Antibody variants against a bacterial PIN domain-containing protein

Target, a bacterial PIN domain-containing protein: MAFLLDSNIIIYSYSSEYEYLRALIVDESCIVSEISRVEVLGYHKLKKEEEKYVKDVFKYAPIIVPDEDVFDRAIEIRKKYNLKLGDSLIAATASVHDLEIYTRNLGDFERVIGLKCFNPIH

Starting antibody Fv, numbered sequentially along each chain: VH: EVQLVQSGAEVKKPGASVKVSCKASGYTLTDYAMHWVRQAPGQGLEWIGGIIPKFRITYYRRKFQGRVTMTADTSTSTVYMELSSLRSEDTAVYYCARVLSSGFSLRSGIAYWGQGTLVTVSS VL: DVQVTQSPSSLSASVGDRVTITCRSSQSLLDLGPKNYLSWYLHKPGKAPQLLIYDASNRASGVPDRFSGSGSGTDFTLTISSLQPEDFATYYCLQSLSWPQTFGQGTKVEIK

This is the structural model for those sequences.
Amino acid sequence: MAFLLDSNIIIYSYSSEYEYLRALIVDESCIVSEISRVEVLGYHKLKKEEEKYVKDVFKYAPIIVPDEDVFDRAIEIRKKYNLKLGDSLIAATASVHDLEIYTRNLGDFERVIGLKCFNPIH
Amino acid sequence: EVQLVQSGAEVKKPGASVKVSCKASGYTLTDYAMHWVRQAPGQGLEWIGGIIPKFRITYYRRKFQGRVTMTADTSTSTVYMELSSLRSEDTAVYYCARVLSSGFSLRSGIAYWGQGTLVTVSS
Amino acid sequence: DVQVTQSPSSLSASVGDRVTITCRSSQSLLDLGPKNYLSWYLHKPGKAPQLLIYDASNRASGVPDRFSGSGSGTDFTLTISSLQPEDFATYYCLQSLSWPQTFGQGTKVEIK
Repeated sequence: MAFLLDSNIIIYSYSSEYEYLRALIVDESCIVSEISRVEVLGYHKLKKEEEKYVKDVFKYAPIIVPDEDVFDRAIEIRKKYNLKLGDSLIAATASVHDLEIYTRNLGDFERVIGLKCFNPIH
Repeated sequence: EVQLVQSGAEVKKPGASVKVSCKASGYTLTDYAMHWVRQAPGQGLEWIGGIIPKFRITYYRRKFQGRVTMTADTSTSTVYMELSSLRSEDTAVYYCARVLSSGFSLRSGIAYWGQGTLVTVSS
Repeated sequence: DVQVTQSPSSLSASVGDRVTITCRSSQSLLDLGPKNYLSWYLHKPGKAPQLLIYDASNRASGVPDRFSGSGSGTDFTLTISSLQPEDFATYYCLQSLSWPQTFGQGTKVEIK
């Protein structure tokens, strides 16, 4: 089954504590979003070493570019569940493309009806 | 039975374009990624790029960036590779090739190959 | 780009011989995950390439037991335990971890 990595999973995979998450990034079913690329690479406190690593992640993993269907669904999700803009777009991407979201933030995503979520952090 | 059937041989002049088709059967096109690989006369295998048809995500080797386009038509189960601004060094046999494992990664082994399409570029 | 270099470039062997081909990667092929992203192919003139080994050591379906792959990280080996007449061909390794994916230059196995 295909899965979509939330931005925080990508960030955590840099650290030695969560190094086991790197297996997800190279998994044949792994998808990432341009939304996550913006969120992670656009973070103002991103350290030089983290930036280099994250650029490699987005070089190797398949990236979905959100389309009009994703934006329309994100508008609906944001109105109904009051999620932050980034989370609404990630949830919409997963909803439109029938993907399971891998995230640390189950509390927010599980509220979205019909959305499959999984926390890969031990 | 998985089959990849490619379009026939082409003879082109320098500066022209070529579009090679690869019709897939025996599986659902959108369940697997597809590579394109070529072999010029007397040379080894060269990876050109690949496509993930479900999401239309493409990867191209830098030397082909700007000259190659890969597309998929799910209604006909066909993948295309178009190479423009042809040069004599583009003379090669071009293969489409499907990954072993279902999913959205080009990183697994390349299990099923088309028969190849000879493209000859000569003045 | 990640370079993969095969050794030898060619060899002559007789039916029944044990043949060993090496592939060395300029970077580890275990970089982000637990798998070695290295595969081996057989290629004869006029035919499409054939997958022999994937993930460094897994034999593809229908490939005879005489073919085996080994190695990890940067150094990989294809072994043919008892060469058969149909095994005279050119062999390629492919690294698939880093973009662009890259083939080795090939190893031609010729009849002695």

Binding was never measured; every structure and outcome here is a computed prediction.

1. Heavy-chain Y59W was expected to reduce affinity relative to the starting design, the first incumbent. In CDR-H2, Tyr59 had hydrogen-bonded to the backbone of target Ala61. Tryptophan is larger and lacks the hydroxyl, which may have mattered, but the mutant could not be placed reliably on the target.

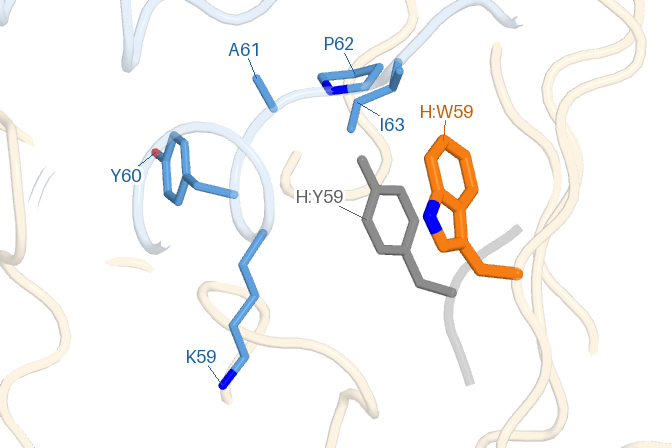
Heavy-chain Y59W, with the old side chain in gray, the new one in orange and target Lys59 to Ile63 in blue. These views use one predicted model apiece and draw its polar contacts as dashes; only those that persist from model to model count as bonds in the text.

2. Heavy-chain F55Y lowered the expected affinity. Phe55, also in CDR-H2, had rested against target Ile31, Ile64 and His97. A hydroxyl may be costly to bury in this largely nonpolar patch, although the mutant's binding geometry was uncertain.

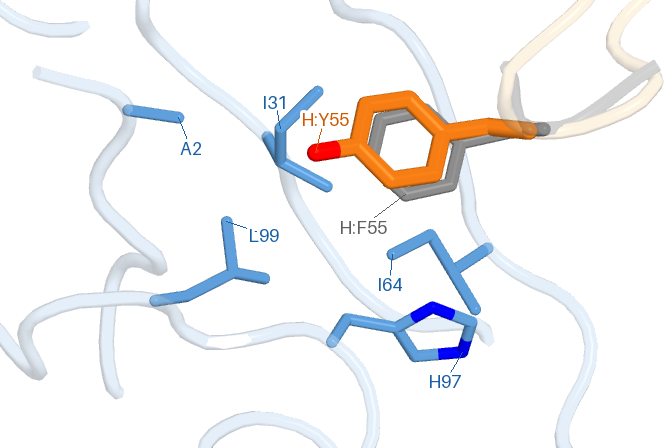
Heavy-chain F55Y, overlaid on the incumbent's pose, near target Ile31, Ile64 and His97.

3. Heavy-chain Y59R + light-chain P34E + S98P was predicted to reduce affinity. Heavy-chain Tyr59 was again replaced, whereas light-chain Pro34 had made no lasting contact and Ser98 had only grazed target Tyr60. No dependable complex emerged, and no single mutation could be blamed.

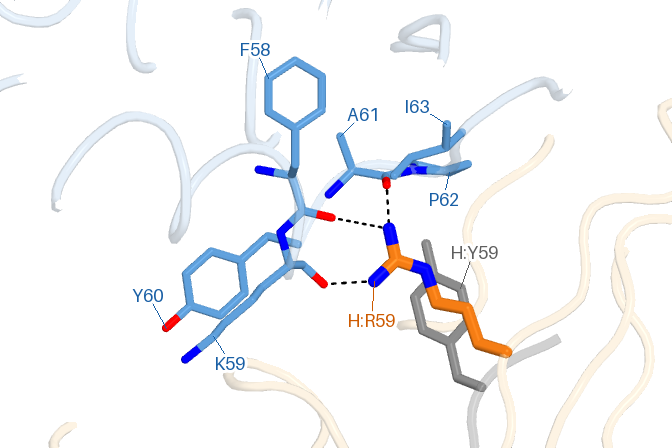
Heavy-chain Y59R beside target Phe58 to Ile63.

4. For heavy-chain S105D + R107F, expected affinity fell sharply. In CDR-H3, Ser105 had touched target Glu28, while Arg107 had lain against target Tyr60 and hydrogen-bonded to its backbone. The new contacts were unresolved, but repulsion between aspartate and Glu28 and the loss of the arginine were both plausible causes.

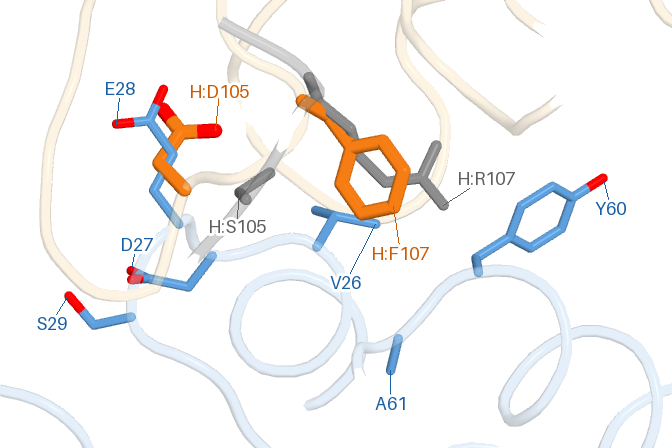
Heavy-chain S105D + R107F, overlaid on the incumbent's pose, near target Glu28 and Tyr60.

5. Heavy-chain F104Q + light-chain S98R was expected to reduce affinity. In CDR-H3, Phe104 had contacted target Ala2 and Ile31 and shared a backbone hydrogen bond with Glu28. Glutamine probably suited those nonpolar neighbours less well, but the mutant's placement was uncertain and the light-chain mutation may have contributed.

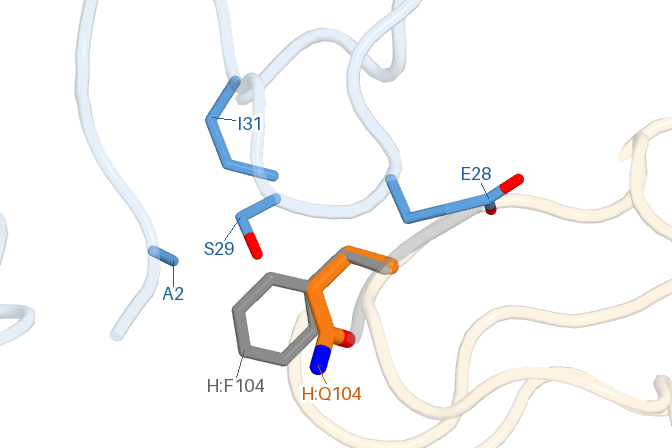
Heavy-chain F104Q with target Ala2, Glu28, Ser29 and Ile31.

6. Light-chain P34V was expected to enhance affinity greatly, and this mutant became the incumbent. Where the CDR-L1 proline had lacked a stable partner, valine met target Arg22, Ala23 and Val26, suggesting that a small, branched hydrophobe fitted this helical surface. Heavy-chain Ser101 also gained contact with target Glu28, and heavy-chain Phe104 with target Pro62 and Leu99. In exchange, heavy-chain Ile57 left target Pro62 and Ile63, and light-chain Trp99 lost its hydrogen bond to the backbone of target Lys59.

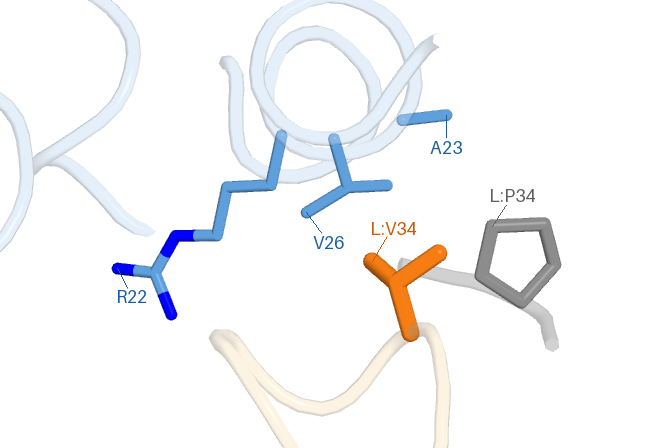
Light-chain P34V with target Arg22, Ala23 and Val26.

7. Heavy-chain R107Y brought a large drop in predicted affinity. Tyrosine kept both the contact with target Tyr60 and the hydrogen bond to its backbone, though heavy-chain Phe104 lost touch with target Pro62. These contacts did not explain so large an effect.

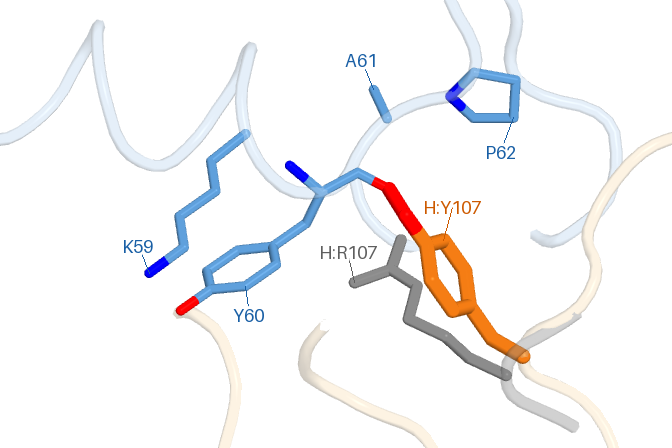
Heavy-chain R107Y beside target Lys59 to Pro62.

8. Heavy-chain S108N left expected affinity essentially unchanged. Asparagine leaned against target Glu28, which the CDR-H3 serine had only brushed. The closer contact offered no clear advantage, so the incumbent stayed.

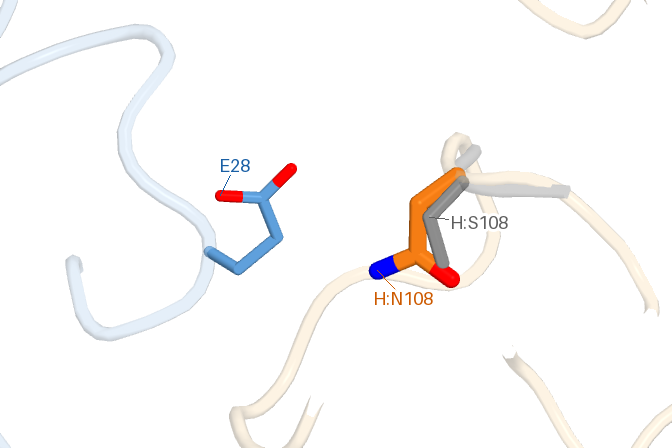
Heavy-chain S108N beside target Glu28.

9. Heavy-chain F104R was expected to reduce affinity severely. The incumbent's Phe104 sat among target Ala2, Ser29, Ile31, Pro62 and Leu99. The mutant gave no trustworthy complex, but a flexible, charged side chain was probably a poor substitute for a ring on this mostly hydrophobic surface.

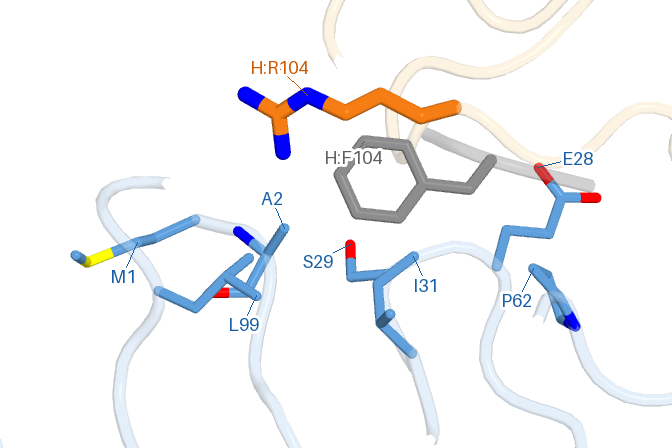
Heavy-chain F104R with target Ala2, Ser29, Ile31, Pro62 and Leu99.

10. With heavy-chain F55Y + S101T + S105M, predicted affinity was much lower. Both serines had contacted target Glu28, and the replacements could not be located with confidence. F55Y had been unfavorable alone in mutant 2, and extra bulk near Glu28 may have added to the cost.

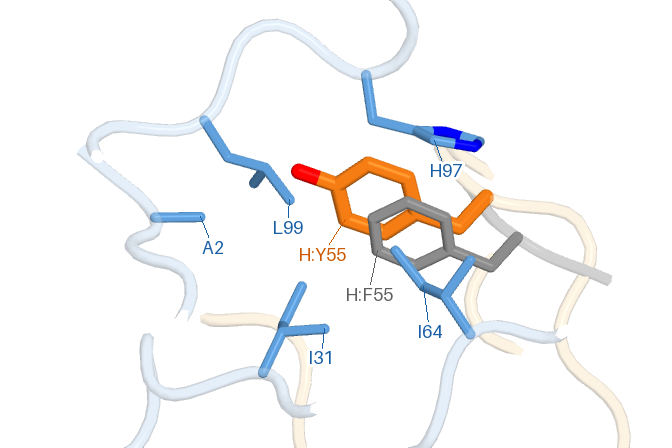
Heavy-chain F55Y with target Ile31, Ile64, His97 and Leu99.

11. Heavy-chain S101R + light-chain Q27L + D31F was expected to enhance affinity, and all three mutations were carried forward. Light-chain Asp31 had touched target Val26; phenylalanine there also reached target Asp56 and Tyr60. It plausibly covered more surface while removing a negative charge near an acidic residue. Heavy-chain Arg101 kept the contact with target Glu28, now with a complementary charge, and heavy-chain Ser108 settled against that glutamate too. At light-chain position 27, a faint contact with target Tyr60 disappeared. The individual contributions could not be separated.

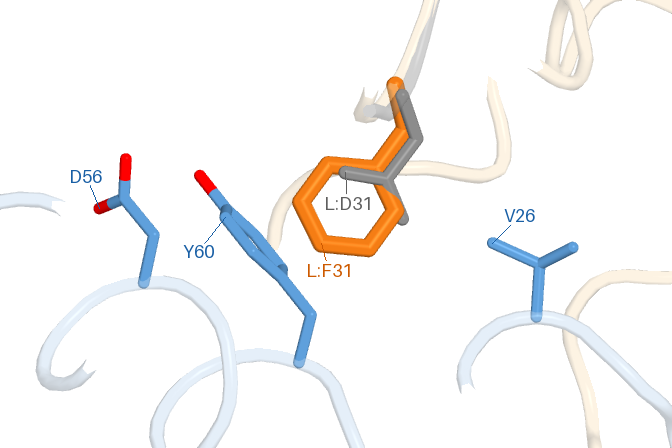
Light-chain D31F with target Val26, Asp56 and Tyr60.

12. Heavy-chain S102K + light-chain L32Y raised the expected affinity, giving a new incumbent. Light-chain Leu32 had contacted target Arg22, Ile25 and Tyr53. Tyrosine exchanged Ile25 for Asp56, to which it hydrogen-bonded, while light-chain Phe31 picked up Ile25. A ring with a polar tip seemed to suit this mixed surface. Heavy-chain Lys102 only skimmed target Glu28, though its charge may have helped. Elsewhere in the heavy chain, Ile52 and Ile57 gained contact with target Pro62, Phe104 lost target Pro62 and Leu99, and Lys54 lost a hydrogen bond to the backbone of target His97.

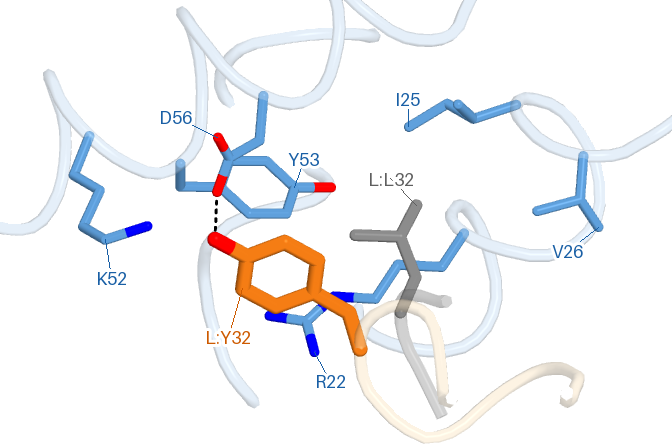
Light-chain L32Y with target Arg22, Ile25, Tyr53 and Asp56.

13. Heavy-chain F55M + light-chain F31Y + Y37N was predicted to reduce affinity greatly. It altered heavy-chain Phe55 on its hydrophobic patch, together with light-chain rings that had rested on target Tyr60, Tyr37 also forming a hydrogen bond there. Lost aromatic packing was a likely cause, but the mutant's arrangement remained unclear.

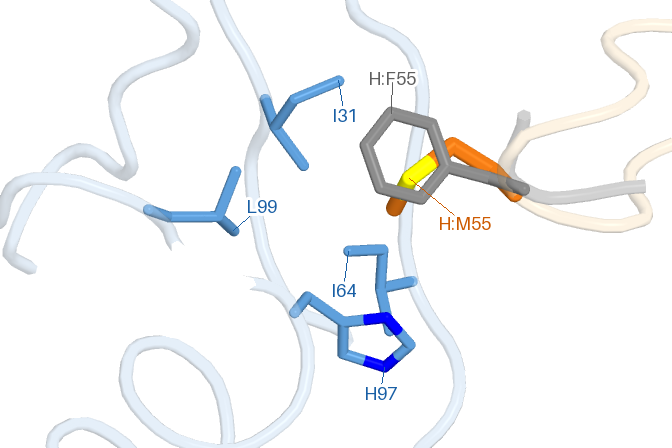
Heavy-chain F55M, overlaid on the incumbent's pose, near target Ile31, Ile64, His97 and Leu99.

14. For heavy-chain F55E + light-chain F31H + Y32K, a steep loss of affinity was expected. Each mutation replaced a well-engaged ring with a more polar or charged side chain. Such groups are harder to strip of water, a possible explanation, though no reliable complex was available to support it.

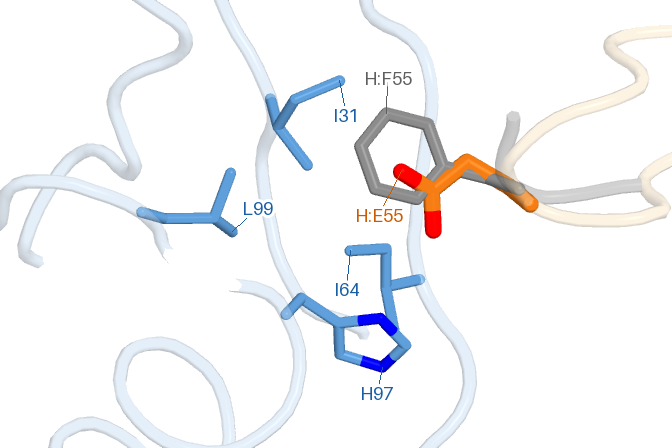
Heavy-chain F55E, overlaid on the incumbent's pose, near target Ile31, Ile64, His97 and Leu99.

15. Heavy-chain Y59W + F104E strongly reduced the predicted affinity. Trp59 pressed against target Pro62, which the incumbent's tyrosine had scarcely reached. Glu104 kept the backbone bond to target Glu28 and the contact with Ile31, but lost Ala2 and Ser29. A carboxylate probably fitted poorly on nonpolar surface near another acid, although Y59W had also been unfavorable alone.

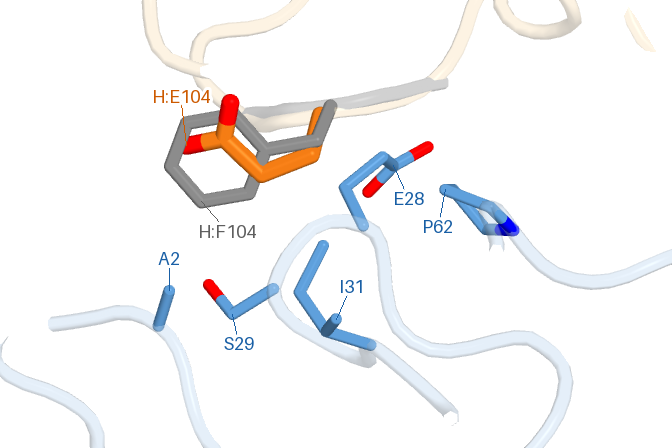
Heavy-chain F104E with target Ala2, Glu28, Ser29 and Ile31.

16. Heavy-chain F55Y + R101S + light-chain Y32L was expected to reduce affinity. Heavy-chain Tyr55 hydrogen-bonded to the backbone of target His97 but gave up phenylalanine's hydrophobic contacts. Heavy-chain Ser101 lacked the arginine's salt bridge to target Glu28, although light-chain Lys35 formed one. Light-chain Leu32 gained target Ile25 and Val57 but lost the bond to Asp56, and heavy-chain contacts with target Pro62 and Ser29 lapsed. The gains apparently did not repay the losses.

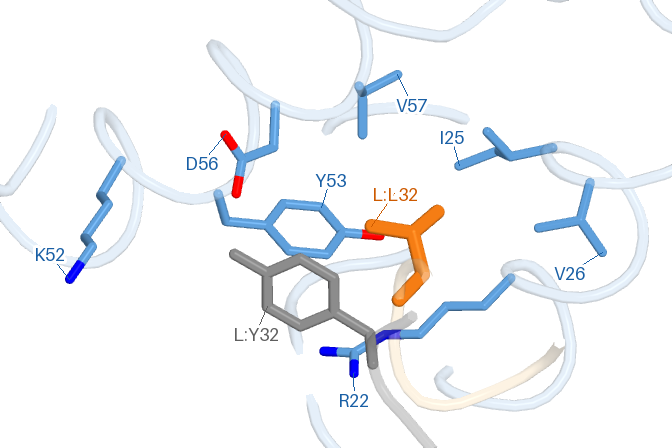
Light-chain Y32L with target Arg22, Ile25, Tyr53, Asp56 and Val57.

17. With heavy-chain F104W + S108P, expected affinity declined. Trp104 kept the backbone bond to target Glu28 but traded target Ile31 for Met1. Pro108 met Glu28, heavy-chain Arg101 no longer lay against it, and light-chain Lys35 formed a salt bridge to it. The larger ring may have fitted less well, or proline may have constrained the loop.

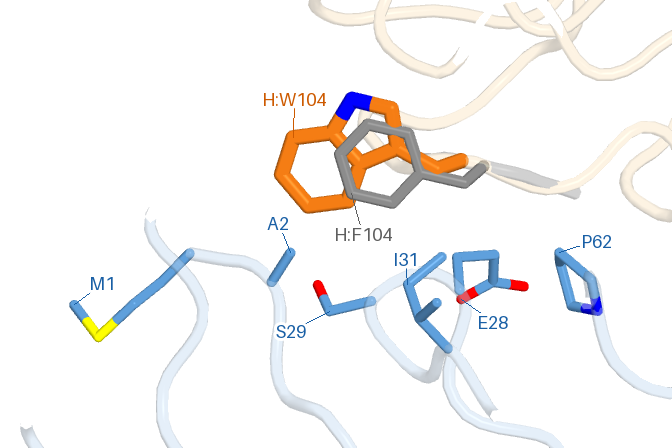
Heavy-chain F104W with target Met1, Ala2, Glu28, Ser29 and Ile31.

The best design overall was mutant 12, with far higher predicted affinity than the start and a confidently modelled interface. It carried heavy-chain S101R + S102K and light-chain Q27L + D31F + L32Y + P34V.

Final sequence: VH: EVQLVQSGAEVKKPGASVKVSCKASGYTLTDYAMHWVRQAPGQGLEWIGGIIPKFRITYYRRKFQGRVTMTADTSTSTVYMELSSLRSEDTAVYYCARVLRKGFSLRSGIAYWGQGTLVTVSS VL: DVQVTQSPSSLSASVGDRVTITCRSSLSLLFYGVKNYLSWYLHKPGKAPQLLIYDASNRASGVPDRFSGSGSGTDFTLTISSLQPEDFATYYCLQSLSWPQTFGQGTKVEIK

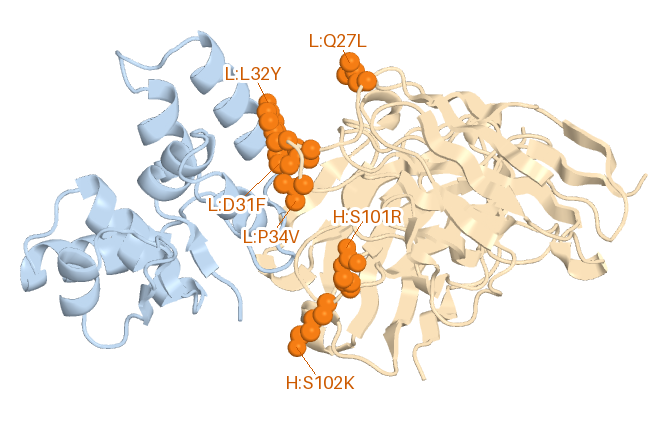
The final complex, with the target in pale blue, the antibody in pale orange and side chains that differ from the start as orange spheres.

In the heavy chain, the predictions favored phenylalanine at positions 55 and 104, covering the nonpolar surface around target Ile31. They also favored arginine at 107, against target Tyr60, and tyrosine over tryptophan at 59. Heavy-chain Ile52 and Ile57 covered target Pro62, while heavy-chain Arg101 paired with target Glu28.

In the light chain, the clearest preference was valine at 34, beside target Val26. The favored design also placed light-chain Phe31 across target Ile25, Val26 and Tyr60, with light-chain Tyr32, Tyr37 and Trp99 hydrogen-bonded to target Asp56, Tyr60 and the Lys59 backbone, respectively. Support for light-chain positions 31, 32 and 37 and heavy-chain position 101 came only from combined mutations.

The predictions argued against charged or more polar side chains at heavy-chain 55 and 104, and against an aromatic replacement for heavy-chain Arg107. They favored adding polar interactions only where the hydrophobic packing was largely preserved.